User: How can a small protein grip a surface where oily side chains lie among lysines and exposed loop backbone? That is the problem at this site on bacterial dihydrofolate reductase.

The target sequence is: MKISIIVAMSNNSVIGFKNGLPWYLSEDLKNFKKTTLNHTVIMGRKTFDSIGKPLKDRKNIVITRNTSLRISGVVVVNSLSEAISMVKIPNEIFIIGGEQIYKSALPLATNLYITRVDGDFDGDAFFPHYDQNEWKEVGREDLISEKKIKFSFLKYERK

The starting minibinder, 91 residues long, is: MTPEEFRRRYGMTWEEAYDRFTAILEEMGPDGLPEEAVEAYLEEYPGYRERLDRLANRAFNQVIIWYLNEELSDEELDEAYSRLYRRFGLR

Expert: It has to cover nonpolar patches while leaving nearby charged and polar groups with either water or a partner. This binder approaches mainly through helices 4 and 5. All structures and binding outcomes here are computational estimates, not measurements. Each candidate carries binder mutations and is compared with the parent sequence, the best design up to that point.

User: What does I65R do in helix 4?

Expert: Predicted binding is improved. Isoleucine rests against target I51, and arginine keeps that contact while adding a hydrogen bond to the backbone of target S50. Its hydrocarbon stem plausibly stands in for isoleucine as its tip reaches a polar partner. Binder N61 also gains a bond to the backbone of target N19. I65R joins the parent sequence.

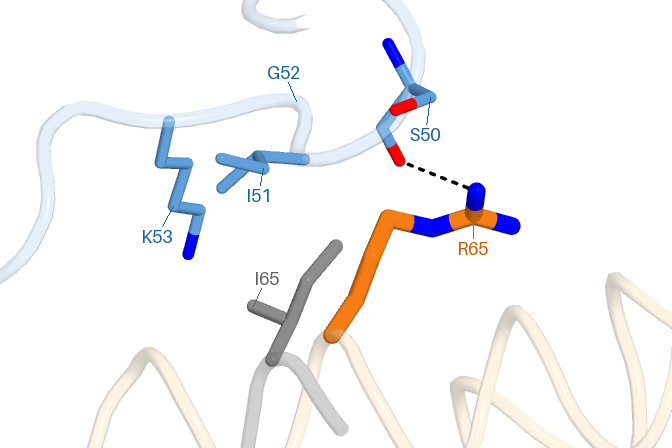
I65R is shown with target S50, I51, G52 and K53, with the old side chain gray, the new one orange and target residues blue. Only one of the repeated predictions is pictured each time, with dashes for its possible hydrogen bonds; some don't hold up in repeat predictions, and the text doesn't count them.

User: And E70G, in the loop after helix 4?

Expert: Predicted binding is essentially unchanged. Glutamate forms salt bridges with target K33 and R58 and touches target K56, whereas glycine has no lasting contact. Those bridges may be worth little overall, since pairing charges means giving up some water around them. The parent sequence keeps E70.

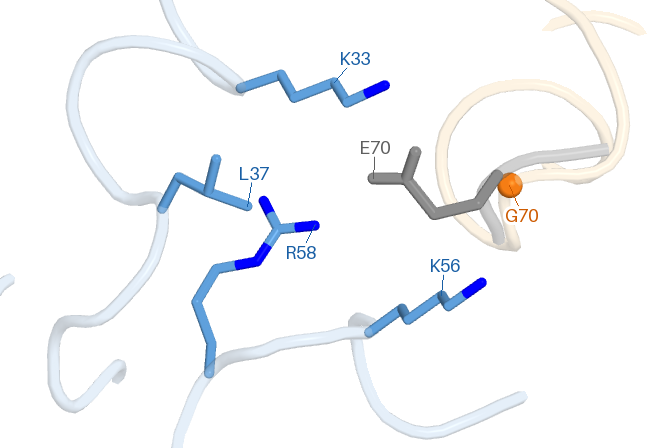
E70G is shown with target K33, L37, K56 and R58.

User: How does N69R fare, at the end of helix 4?

Expert: Predicted affinity is much higher. Both side chains lie against target K53, but arginine also donates a hydrogen bond to the backbone of target I51, probably thanks to its longer reach. Further along the helix, binder N57 gains bonds to target Y24 and the target L21 backbone, while binder N61 loses its bond to target N19, so the benefit may not be entirely local. N69R is carried forward.

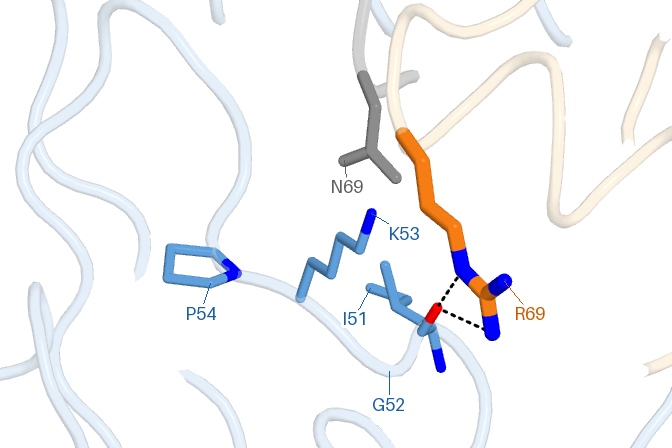
N69R is shown with target I51, G52, K53 and P54.

User: What about I64H in helix 4 with Y81K in helix 5?

Expert: This candidate is far inferior by the score and is set aside. Isoleucine touches target L21 and L29, while histidine reaches only L29. Tyrosine spans target Y24, L25 and S26, while lysine retains only S26, albeit with a hydrogen bond. Lost nonpolar coverage is a likely cause, but the blame cannot be divided between the mutations.

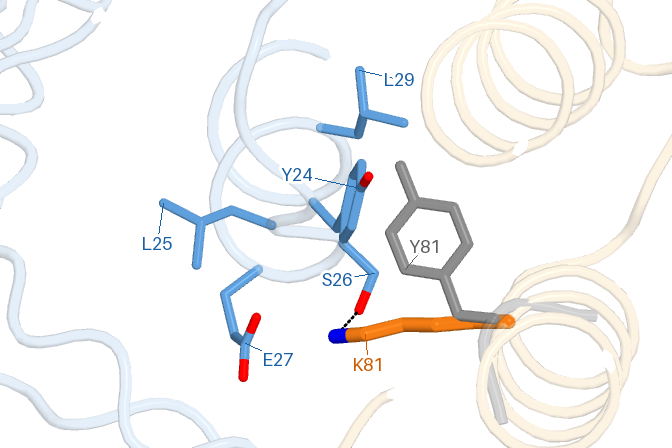
Y81K is shown with target Y24, L25, S26, E27 and L29.

User: Suppose R69S is paired with D74Q in helix 5?

Expert: Predicted binding is greatly reduced. Serine still touches target K53 but lacks the bond to the target I51 backbone, and binder N57 loses its bonds to target L21 and Y24. Glutamine stays against target K30, without aspartate's complementary charge. Either mutation could contribute, and neither is kept.

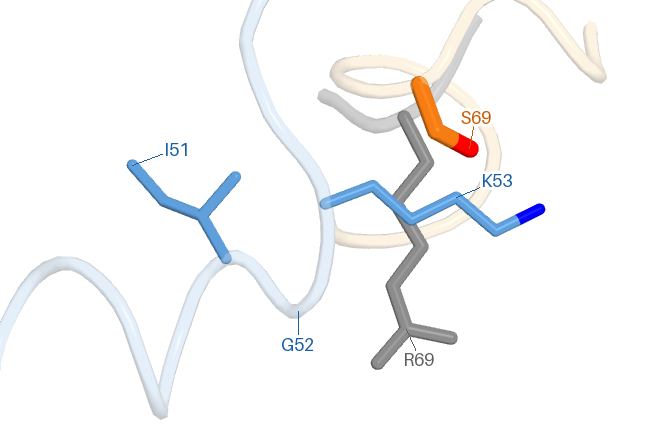
R69S is shown with target I51, G52 and K53.

User: What happens with F60R, in helix 4?

Expert: It is expected to hurt. Arginine preserves phenylalanine's contact with target Y24 and adds a hydrogen bond to the backbone of target L21, but binder N57 loses its hold on both. The new bond seems to come at a neighbor's expense, and F60 stays.

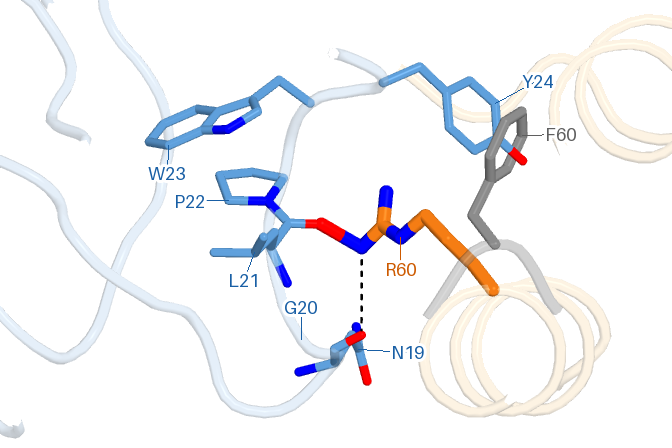
F60R is shown with the target stretch from N19 to Y24.

User: How does R69W compare?

Expert: Predicted affinity is lower, so R69 remains. Tryptophan, like arginine, bonds to the target I51 backbone and lies against target K53, so these contacts do not explain the difference. Elsewhere, binder N57 trades the backbone of target L21 for that of target K18. A hydrogen bond donor at position 69 is apparently not sufficient.

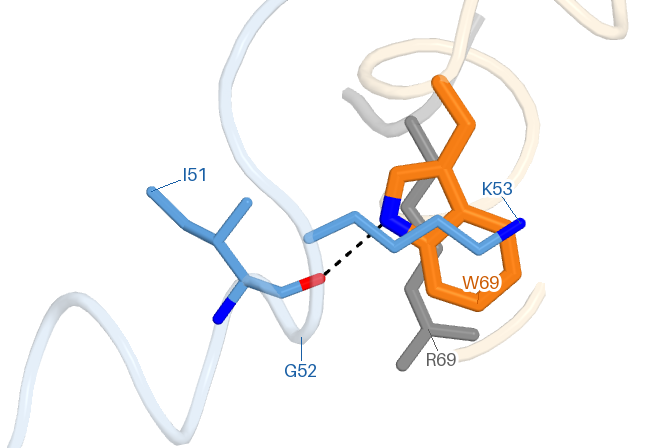
R69W is shown with target I51, G52 and K53.

User: And L77V with Y85D, both in helix 5?

Expert: Together they reduce predicted binding. Leucine fits against target S26, L29 and K30, which the shorter valine only grazes. Aspartate makes a salt bridge with target K147 but gives up tyrosine's packing and backbone hydrogen bond at target Y24. The charge pair seems unable to repay the combined losses, and the parent sequence stands.

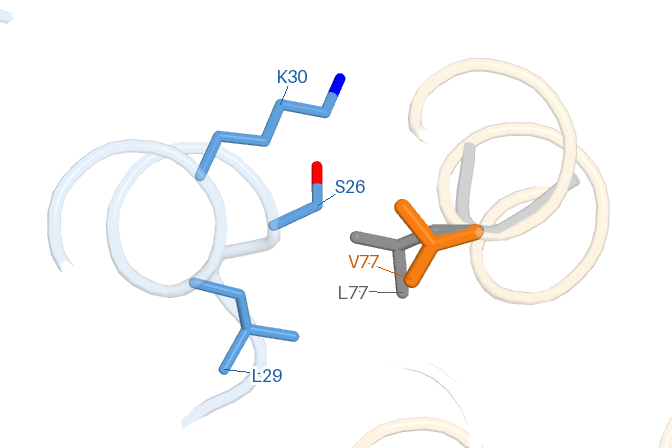
L77V is shown with target S26, L29 and K30.

User: What does F60Q give?

Expert: It is inferior by the score and is not adopted. Glutamine still touches target Y24 and bonds to the target L21 backbone, while binder N57 shifts its bonds from those residues to the backbone of target F17 and K18. As with arginine, an added polar contact appears a poor exchange for the phenyl ring.

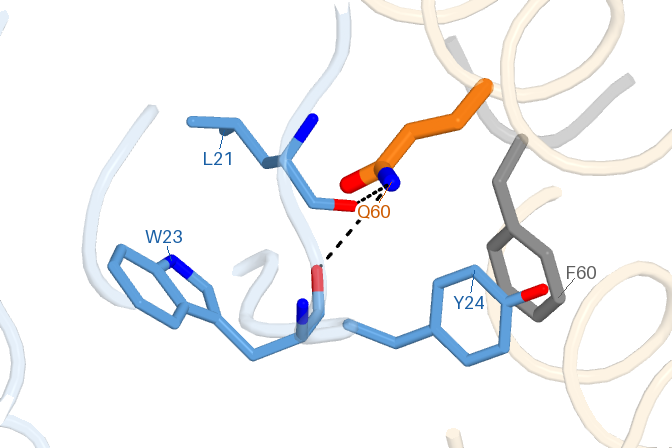
F60Q is shown with target L21, W23 and Y24.

User: What about F60Y?

Expert: Predicted affinity is much lower, and F60 is retained. Tyrosine meets target Y24 as phenylalanine does, but its hydroxyl gains no bond to the target. Binder N57 also loses its bond to target L21 and its packing against target Y24. An unsatisfied or crowded hydroxyl is one possibility, though the contacts do not fully explain so large a drop.

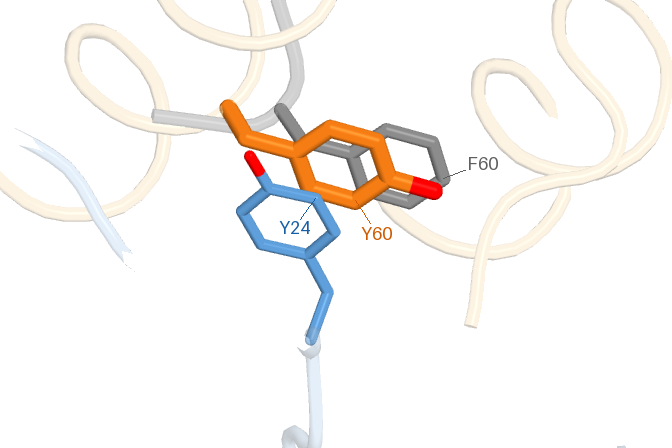
F60Y is shown with target Y24.

User: How do I64K and Y85F do together?

Expert: The pair is expected to hurt, so neither is kept. Lysine maintains isoleucine's contacts with target L21 and L29. Phenylalanine still sits against target Y24 and K147 but has no hydroxyl for bonding to the Y24 backbone. Binder R65 also loses its bond to target S50. The missing bonds may matter, although neither mutation is tested alone.

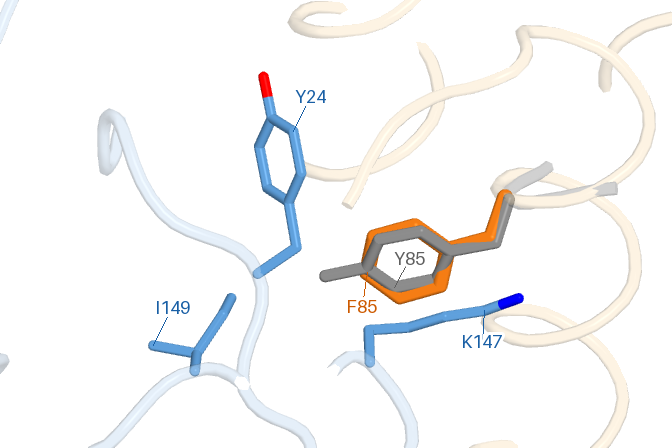
Y85F is shown with target Y24, K147 and I149.

User: What if the loop mutation Y48L accompanies E70G?

Expert: Predicted binding is improved, and both enter the parent sequence. Neither tyrosine nor leucine at position 48 makes a persistent target contact. Glycine gives up the salt bridges to target K33 and R58 and only brushes target K56, while binder E15 gains a salt bridge with target K18. Since E70G alone is about neutral in an earlier parent sequence, Y48L may act indirectly through the binder's fold, but this candidate does not isolate it.

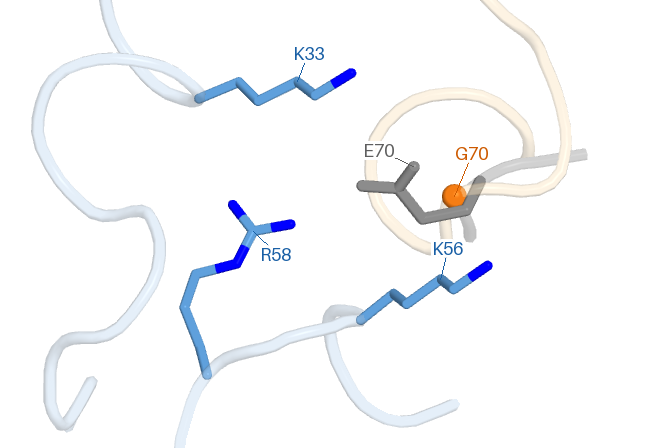
E70G is shown with target K33, K56 and R58.

User: What is the effect of I64R?

Expert: It is superior by the score and is carried forward. Arginine covers target L21 and L29 as isoleucine does, presumably with its stem. Binder Y81 gains contact with target L29, and binder L77 loses contact with target K30. These small shifts leave the gain unexplained. Lysine reaches the same leucines, but both it and histidine appear only alongside other mutations, so neither offers a clean comparison.

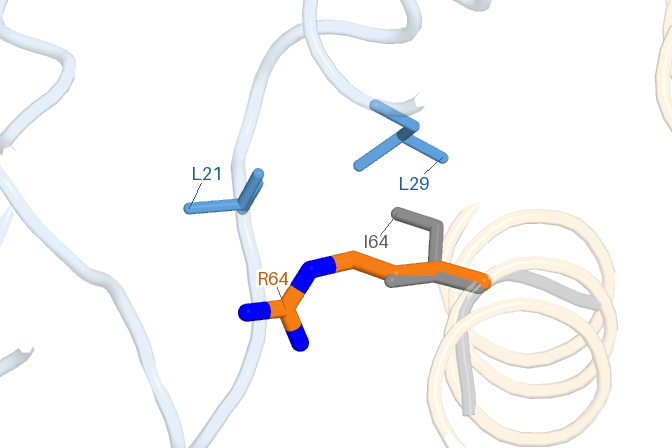
I64R is shown with target L21 and L29.

User: And F60W?

Expert: Predicted binding is sharply reduced. Tryptophan extends beyond target Y24 to L25, S26 and L29, and bonds to the target W23 backbone. However, binder E15 loses its salt bridge with target K18, and binder D78 its hydrogen bond to target S26. The larger ring may gain local contacts by disturbing the wider fit. The parent sequence keeps F60.

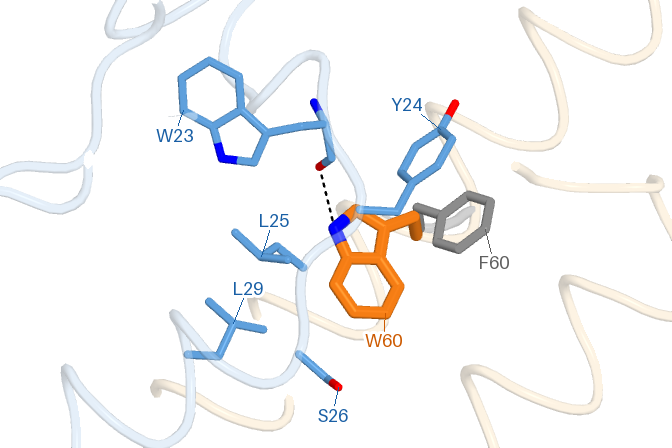
F60W is shown with target W23, Y24, L25, S26 and L29.

User: What comes of R54E with N57H, in helix 4?

Expert: Predicted affinity is about level. Arginine only skims target F17, whereas glutamate forms a salt bridge with target K18, just as binder E15 loses its own bridge to that lysine. Histidine preserves the hydrogen bond to target Y24 but bonds to the backbone of target F17 instead of L21. These look like even trades, and the parent sequence stays as it is.

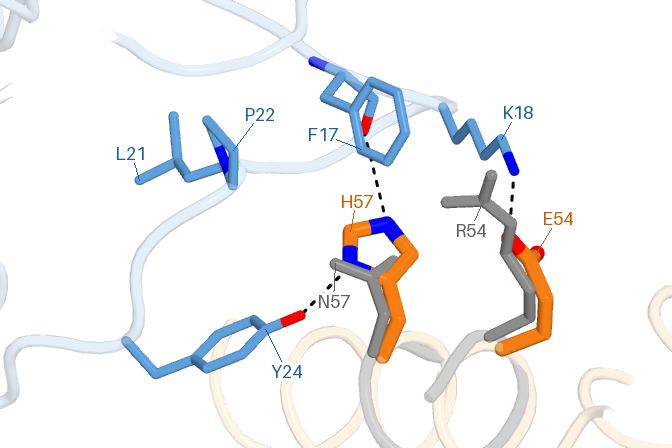
N57H and R54E are shown with target F17, K18, L21, P22 and Y24.

User: How does R69V fare?

Expert: Predicted binding is reduced, so R69 stays. Valine keeps contact with target K53 and removes a positive charge close to that lysine, but loses both the packing and the backbone hydrogen bond at target I51. Arginine's interactions there appear to outweigh any repulsion.

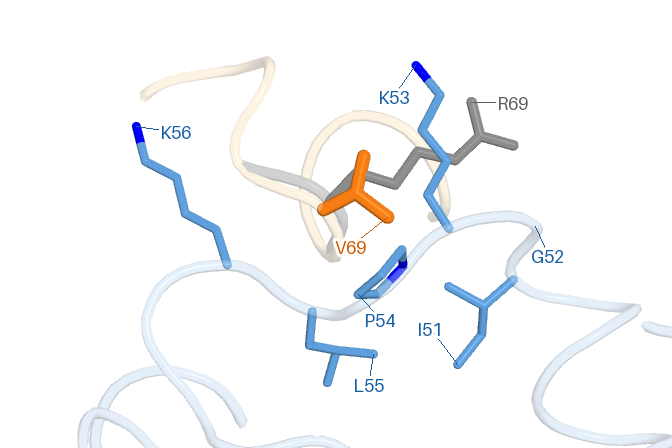
R69V is shown with the target stretch from I51 to K56.

User: Which candidate is best overall?

Expert: It is the one carrying Y48L, I64R, I65R, N69R and E70G. Its predicted binding is greatly improved over the start, and its interface is modelled with confidence.

Its sequence is: MTPEEFRRRYGMTWEEAYDRFTAILEEMGPDGLPEEAVEAYLEEYPGLRERLDRLANRAFNQVRRWYLRGELSDEELDEAYSRLYRRFGLR

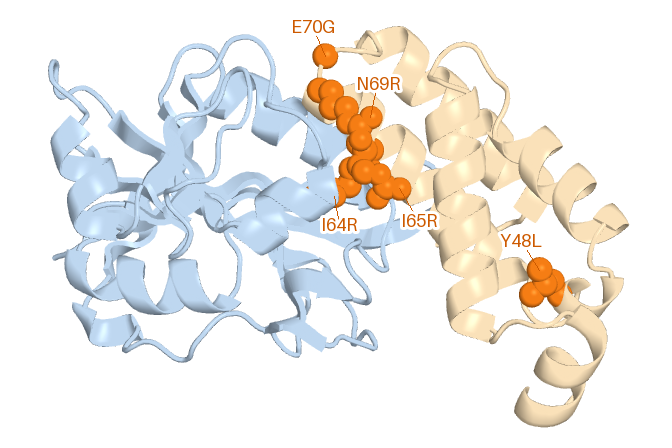
The whole final complex is shown with the target pale blue, the binder pale orange and side chains that differ from the start as orange spheres.

User: What does this target want from a binder?

Expert: On helix 4, the predictions favor arginine, with its long stem and polar tip, at positions 64, 65 and 69, despite the target's many lysines. Binder R64 covers target L21 and L29, binder R65 lies against target S50 and I51, and binder R69 bonds to the target I51 backbone. Position 60 favors phenylalanine against target Y24, with binder N57 supplying hydrogen bonds nearby. Binder Y67 and L68 add packing around target L29, F32 and I51, though neither is varied.

On helix 5, the favored set is leucine at 77 against target S26 and L29, with tyrosines at 81 and 85 around target Y24, on evidence from paired mutations. The acidic binder residues D74 and D78 complement target K33 and K30, whereas the salt bridges from loop position 70 appear dispensable.

The predictions argue against polar or larger replacements for binder F60, against short side chains or tryptophan at 69 and, more tentatively, against trimming the helix 5 side chains. They favor judging each added hydrogen bond or salt bridge together with the contacts it displaces.